Student: The target's only histidine sits beside a proline in a loop at the binding site. How does a nanobody engage it? The target is an Xcc1710-like domain-containing protein from Betaproteobacteria.

Target sequence: MKIASQDNPDILKISRVTSICVDVGEAQITQPFFLGVNHPVNSWIAAMEKITVDAIEQLPLEQYELLLLGTGSKYTVLENDCMGFLSNAIPFEVMTTVSACRTFNIVAGEGRKVLLAALIGSENKTQE

Starting nanobody: QVQLQESGGGLVQAGGSLRLSCAASGTTLSINSVGWYRQAPGKERELVAGINQDGLTNYADSVKGRFTISRDNAKNTVYLQMNSLKPEDTAVYYCAVHEGRGRGIRGWETYWGQGTQVTVSS

Backbone model:
Amino acid sequence: MKIASQDNPDILKISRVTSICVDVGEAQITQPFFLGVNHPVNSWIAAMEKITVDAIEQLPLEQYELLLLGTGSKYTVLENDCMGFLSNAIPFEVMTTVSACRTFNIVAGEGRKVLLAALIGSENKTQE
Amino acid sequence: QVQLQESGGGLVQAGGSLRLSCAASGTTLSINSVGWYRQAPGKERELVAGINQDGLTNYADSVKGRFTISRDNAKNTVYLQMNSLKPEDTAVYYCAVHEGRGRGIRGWETYWGQGTQVTVSS
């Protein structure tokens, strides 16, 4: 699935999202990652099913206005300790990784300081 | 204390090449995300190339295919090879390291070098 991009060629954008990868420009990413406006893409955590407080503490939250968390191919509810931590740290939204990537491109294209942190996972073993 | 020193800038004819270096002390570049940024007069500082701790690289579309970021871990140095330079590449180039603070402390710090001027004449 190809995500429409904005007309700013110098902002790193999500160019493609599948069940097994996310493309940031030409870079294909197959492991959990984070990407902030005007920052290089960065490895986040090892492949994990759940986002933990420890994982959230690795993110550069104070540099951004909004955190978008992608939970993989399915929406997953954050644990209470994660919700508590984030509620006191930053405005945030939790959604599937596809939705988070689409939202990132839109919000970043509007010039807002948004951070995307996403799991990559598939319930479907079918390759693209 | 983190210090980043850029070098390798200068004046070059269009179509030419330059190699920028960013040497670091007080931080380890191989375990952090490192970026080359540029700021042209009247514009915001923008990321042109990045490399993360796993060696994954990203490039702005405007430099894709012409610029290559690389890292020498033994020298704690990151490079930007700039080929096929164009007048629109004229800018001050900065390196930056995005250092994570580890477990138990929320937050990152970004440290910037002083910048090196690149001027591409037509």

Tutor: The structures are models, so every effect on binding is a prediction, not a measurement. Numbering runs sequentially along each chain. The binder's His98, in CDR3, meets that histidine, His39, and its neighbor Pro40. CDR2 lies along the target's Val41 to Ser43, and framework residues touch its Asp10, Leu12 and Asn38.

Student: What does N58S do in CDR2?

Tutor: Predicted binding is essentially unchanged. Asn58 touches the target's Leu12 and Val41 and hydrogen-bonds to the Val41 backbone. Serine keeps only the Leu12 contact, at no evident cost. The start remains the parent sequence, the best so far, on which each mutant is built.

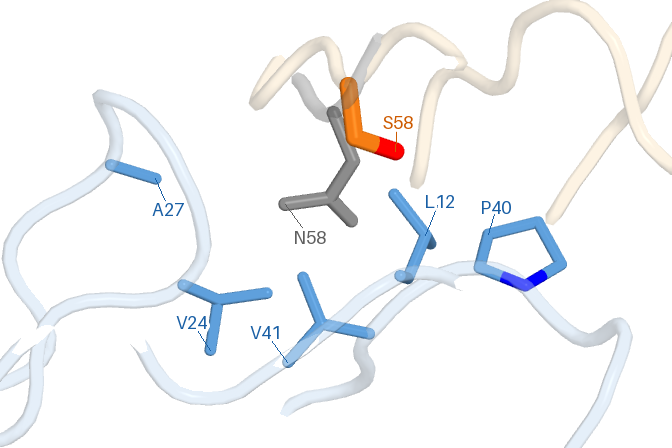
N58S near the target's Leu12 and Val41, with the old side chain gray, the new one orange and target residues blue. Only one of the repeated predictions is pictured each time, with dashes for its possible hydrogen bonds; a bond that most other predictions lack is treated as absent in the text.

Student: And D54Q, also in CDR2?

Tutor: It is predicted to diminish binding sharply. Asp54 hydrogen-bonds to the target's Ser43, whereas the glutamine mutant has no reliable placement. A short, charged acceptor may be needed hereabouts.

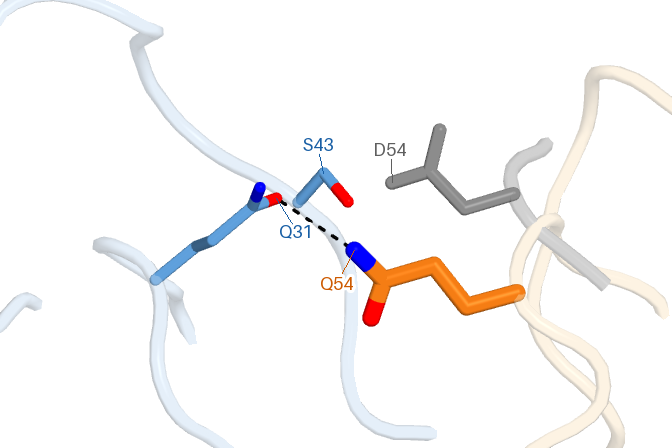
D54Q with the target's Gln31 and Ser43.

Student: What about N52D/D54Q/E99R?

Tutor: Predicted binding holds level, so the parent sequence stays. Asn52 only grazes the target, but Asp52 rests against its Asn42 and hydrogen-bonds to the backbone and side chain of its Ser43. Gln54 also bonds to Ser43. CDR3 position 99 has no stable contact either way, and the binder's Leu47 and Leu56 lose some packing. Asp52 plausibly compensates for the missing Asp54, though no mutant isolates it.

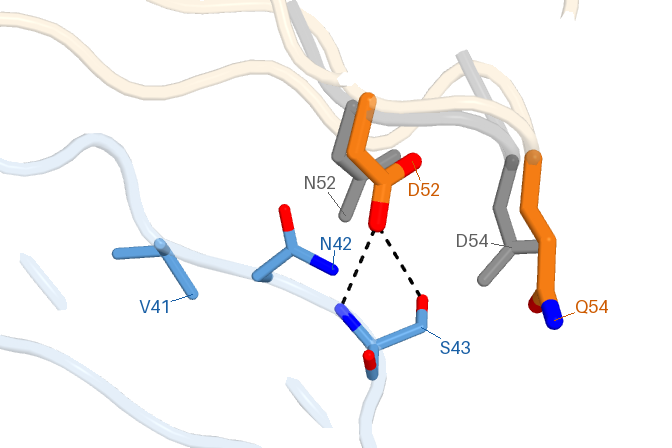
N52D/D54Q beside the target's Val41, Asn42 and Ser43.

Student: How does T110L in CDR3 fare?

Tutor: It is predicted to diminish binding greatly, leaving no dependable pose. Thr110 merely brushes the target's His39 and Gln63, so its contacts don't explain the loss.

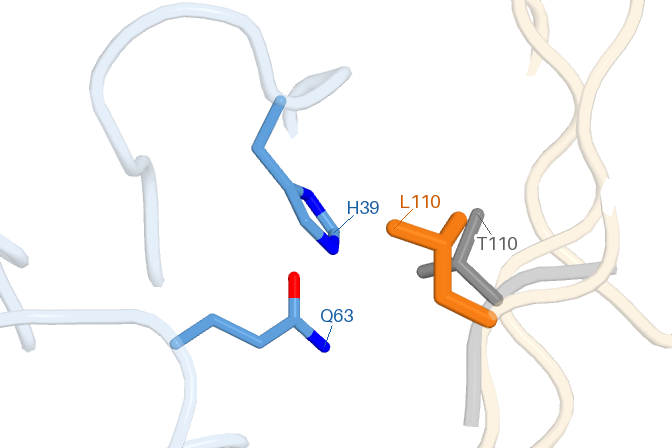
T110L near the target's His39 and Gln63.

Student: And N52D/D54Q/R101P?

Tutor: This combination is predicted to boost binding and becomes the parent sequence. Asp52 again engages the target's Asn42 and Ser43, while Gln54 leans on Ser43. In CDR3, Pro101 reaches the target's Gln58, where Arg101 had no lasting partner. The binder's Gln53 gains a hydrogen bond to Asn42, although its Arg45 and Leu47 lose contacts with Asn38. Proline may steady the loop, but the credit belongs to the set.

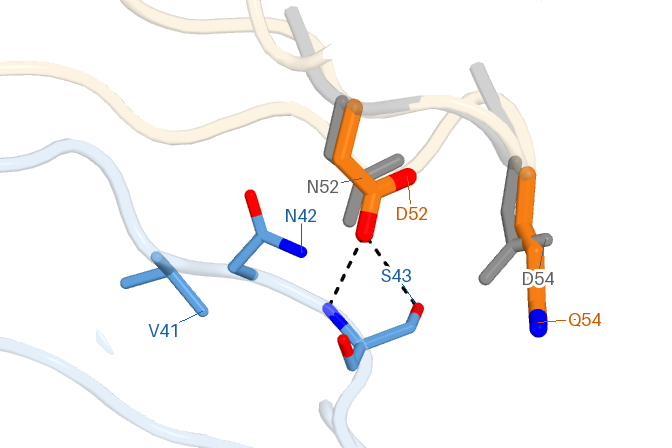
N52D/D54Q against the target's Val41, Asn42 and Ser43.

Student: What happens with H98S?

Tutor: The mutation is predicted to diminish binding severely. The binder's histidine ring lies against the target's His39 and Pro40, while serine scarcely reaches His39. It is probably too short to cover that surface.

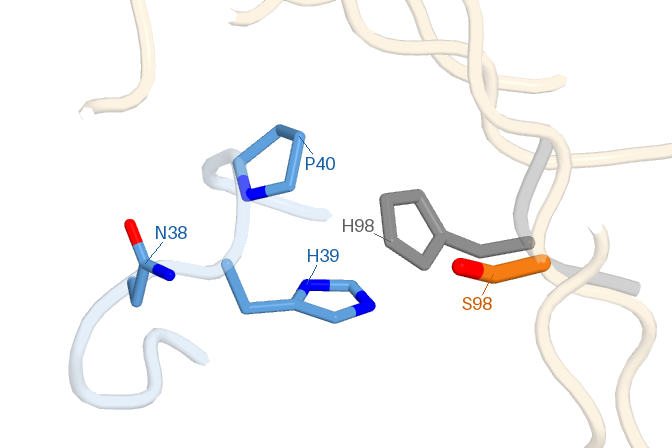
H98S facing the target's Asn38, His39 and Pro40.

Student: And Q54Y/L56F/P101Q?

Tutor: Together they are predicted to diminish binding steeply. In the parent sequence, Gln54 touches the target's Ser43, Leu56 its Ile29 and Val41, and Pro101 its Gln58. The mutant cannot be placed with confidence. Two aromatic rings may crowd CDR2, but losing the proline could matter too.

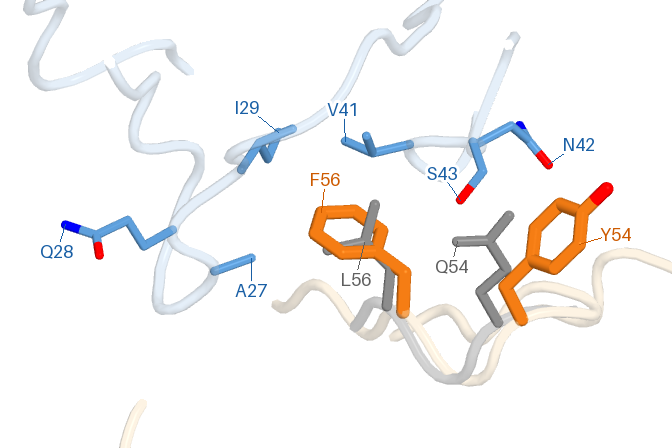
Q54Y/L56F near the target's Ile29, Val41 and Ser43.

Student: What does N58S do on the current parent sequence?

Tutor: Here it is predicted to boost binding, and it is carried forward. Like Asn58, Ser58 nestles against the target's Val41 and hydrogen-bonds to its backbone. The contacts alone don't explain the gain, though a smaller polar group may fit the altered CDR2 more easily. The same mutation was neutral earlier, so background matters.

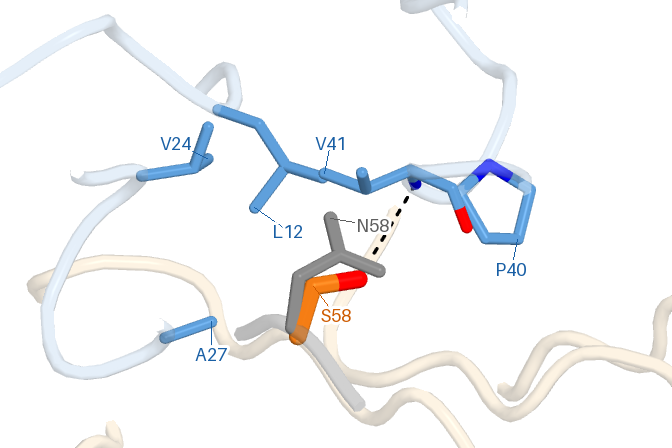
N58S beside the target's Leu12, Pro40 and Val41.

Student: How about S33R in CDR1?

Tutor: A large loss of binding is predicted. Ser33 hydrogen-bonds to the target's Asn42, and with arginine no convincing complex emerges. The long, charged side chain probably lacks room.

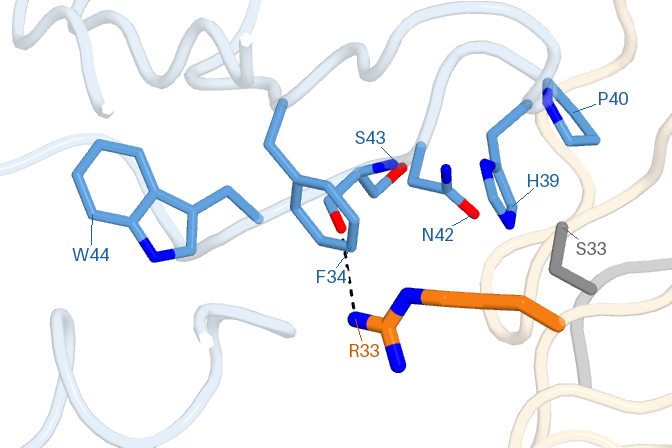
S33R near the target's Pro40, Asn42 and Trp44.

Student: And G35Y, two residues along?

Tutor: That too is predicted to diminish binding drastically. Gly35 lightly touches the target's Pro40, and the tyrosine mutant has no trustworthy pose. Having no side chain may be what lets the target's loop come close.

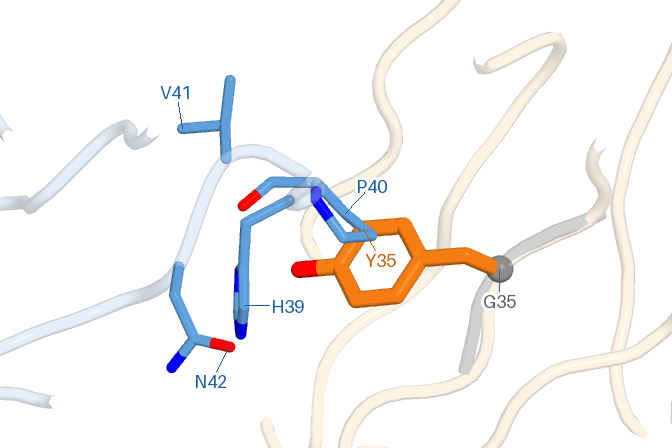
G35Y laid onto the earlier design's pose, by the target's His39, Pro40 and Val41.

Student: What does S58L do?

Tutor: It is predicted to diminish binding heavily. Leucine touches the target's Leu12, Val24 and Val41, and the binder's Gln54 and Trp108 gain contacts elsewhere. However, leucine cannot make serine's hydrogen bond to the Val41 backbone, and the added hydrophobic contact apparently fails to compensate.

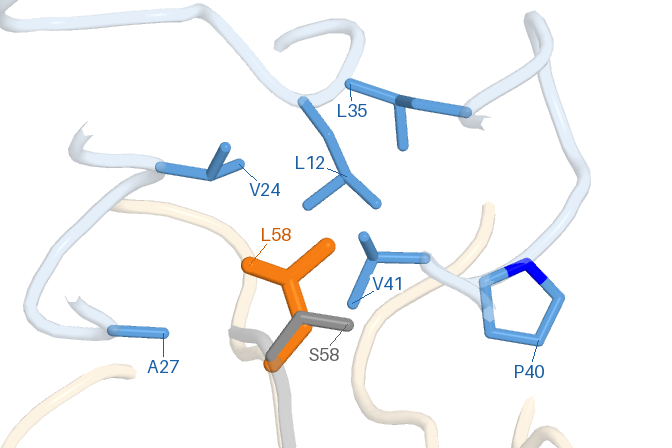
S58L among the target's Leu12, Val24 and Val41.

Student: And Q54E/Y59L/W108Y?

Tutor: This mutant is predicted to diminish binding, though less drastically. Glu54 still touches the target's Ser43, and position 59 stays peripheral, near its Leu12. In CDR3, Tyr108 keeps tryptophan's contacts with the target's Phe34, Leu59 and Pro60, plus the hydrogen bond to its Gln58 backbone. A smaller ring might fill that patch less well, but no single mutation can be blamed.

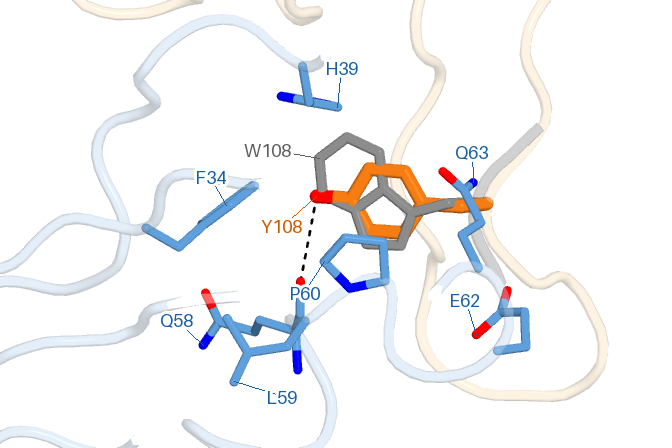
W108Y with the target's Phe34, Gln58, Leu59 and Pro60.

Student: What about S58R?

Tutor: Predicted binding falls steeply, and the pose becomes unreliable. Serine's compact link to the target's Val41 gives way to a long cation, which probably suits these hydrophobic surroundings poorly.

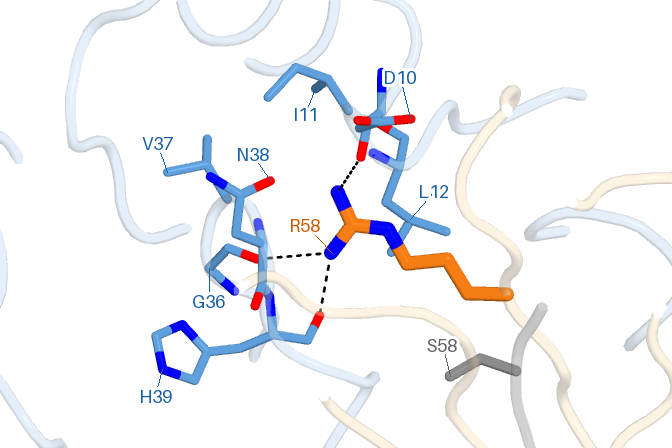
S58R near the target's Asp10, Leu12 and Asn38.

Student: And V34P/D52S/P101Y?

Tutor: The trio is predicted to diminish binding greatly, with no credible placement. Val34, in CDR1, only skims the target's Pro40, but proline could distort the binder's backbone there. The mutant also gives up the carboxylate that holds the target's Ser43 and the proline against its Gln58. Any of these could be responsible.

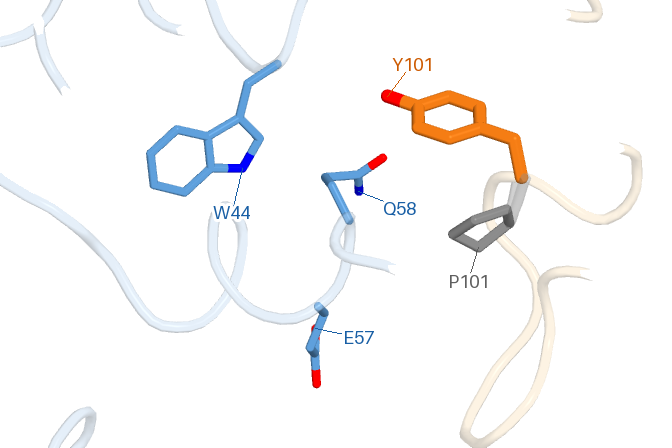
P101Y laid onto the earlier design's pose, near the target's Trp44, Glu57 and Gln58.

Student: How does S58Y fare?

Tutor: It is predicted to diminish binding sharply. Tyrosine contacts the target's Leu12, Val24 and Val41, and the binder's Gly65 gains a backbone hydrogen bond to the target's Glu26. Yet the bond to the Val41 backbone disappears. Taken together, the mutants suggest that this position prefers something small and polar.

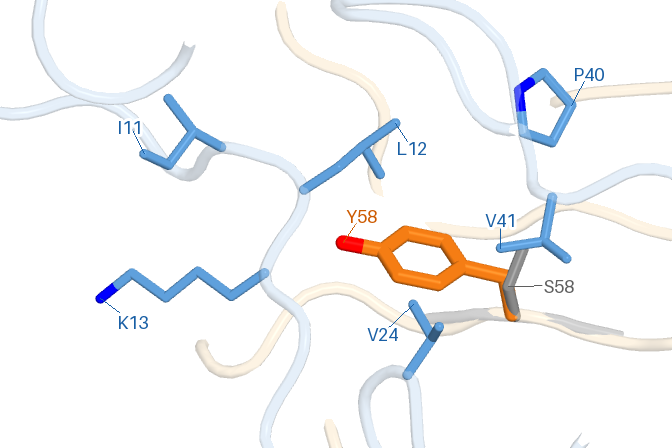
S58Y among the target's Leu12, Val24 and Val41.

Student: And Q53H in CDR2?

Tutor: Predicted binding hardly moves, and the mutation is not kept. Histidine gives up glutamine's hydrogen bond to the target's Asn42 and just grazes Asn42 and Ser43, while the binder's Leu47 regains contact with Asn38. That hydrogen bond seems dispensable.

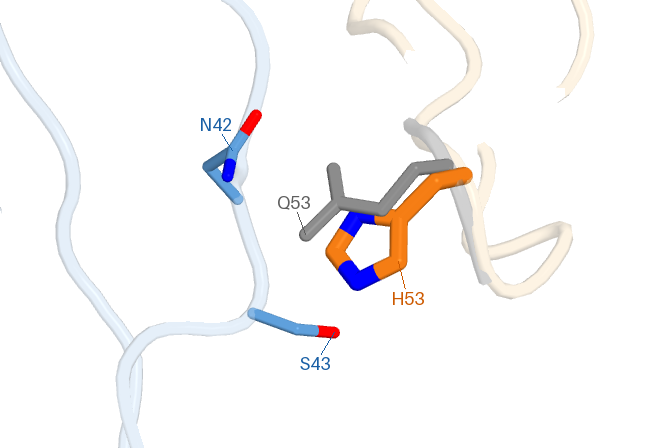
Q53H beside the target's Asn42 and Ser43.

Student: What does H98T do?

Tutor: It is predicted to diminish binding severely. Like serine, threonine loses the target's Pro40 and hardly meets its His39. New contacts from the binder's Gln53 and Trp108 don't make up for it, which again suggests that the ring's reach matters.

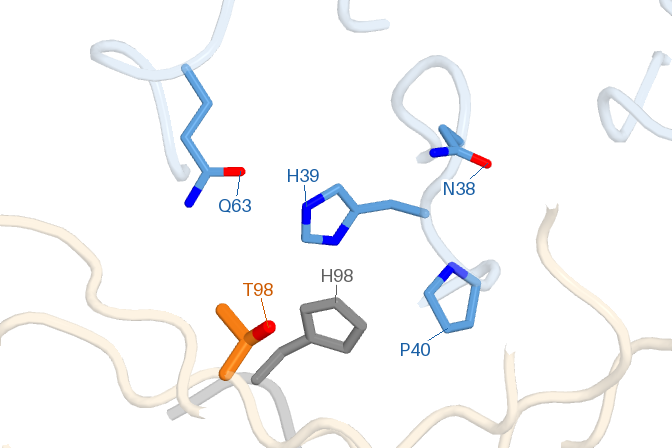
H98T facing the target's His39 and Pro40.

Student: And I31T in CDR1?

Tutor: This mutation is predicted to boost binding and is kept. Neither isoleucine nor threonine makes a persistent contact with the target, so the interface offers no explanation.

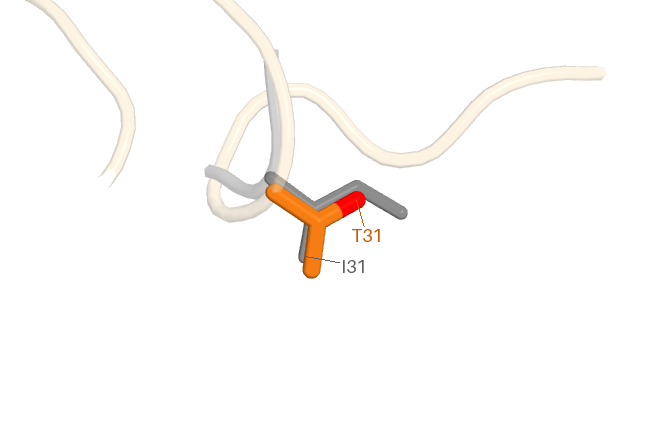
I31T, with no target residue close enough to be drawn.

Student: Which design comes out best overall?

Tutor: The one carrying I31T/N52D/D54Q/N58S/R101P. It has a confidently modeled interface and is predicted to bind far better than the start.

Final nanobody: QVQLQESGGGLVQAGGSLRLSCAASGTTLSTNSVGWYRQAPGKERELVAGIDQQGLTSYADSVKGRFTISRDNAKNTVYLQMNSLKPEDTAVYYCAVHEGPGRGIRGWETYWGQGTQVTVSS

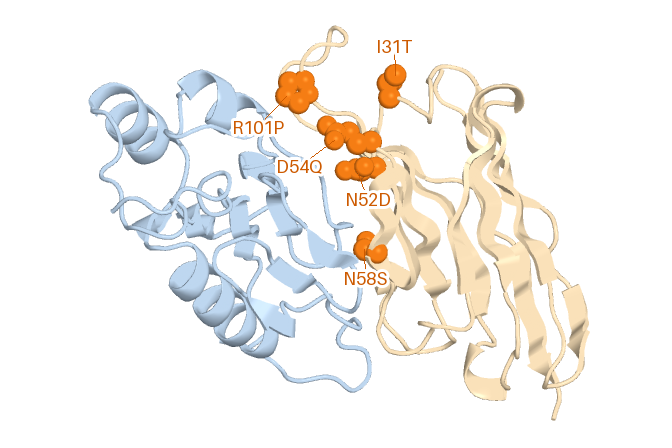
The final complex, with the target pale blue, the binder pale orange and side chains that differ from the start as orange spheres.

Student: So what does this target want from a binder?

Tutor: The predictions favor a close fit around its loop from Asn38 to Ser43. On the binder, that means histidine at 98 against the target's His39 and Pro40, serine at 33 for its Asn42, and serine at 58 for its Val41 backbone. They also favor an aspartate near the target's Ser43, at 52 in the best design, alongside the binder's Gln54 and Pro101. Threonine at 31 is preferred for reasons the contacts don't reveal.

The binder's Leu56 and Trp108 cover hydrophobic patches at the target's Ile29 and Val41 and at its Phe34 and Pro60, although neither is mutated alone. Framework Tyr37 and Leu47 hold the target's Asn38, but go untested.

The predictions argue against shrinking the binder's His98, putting bulk at 33 or 35, placing leucine at 110, or using hydrophobic or long side chains at 58, even when those add contacts.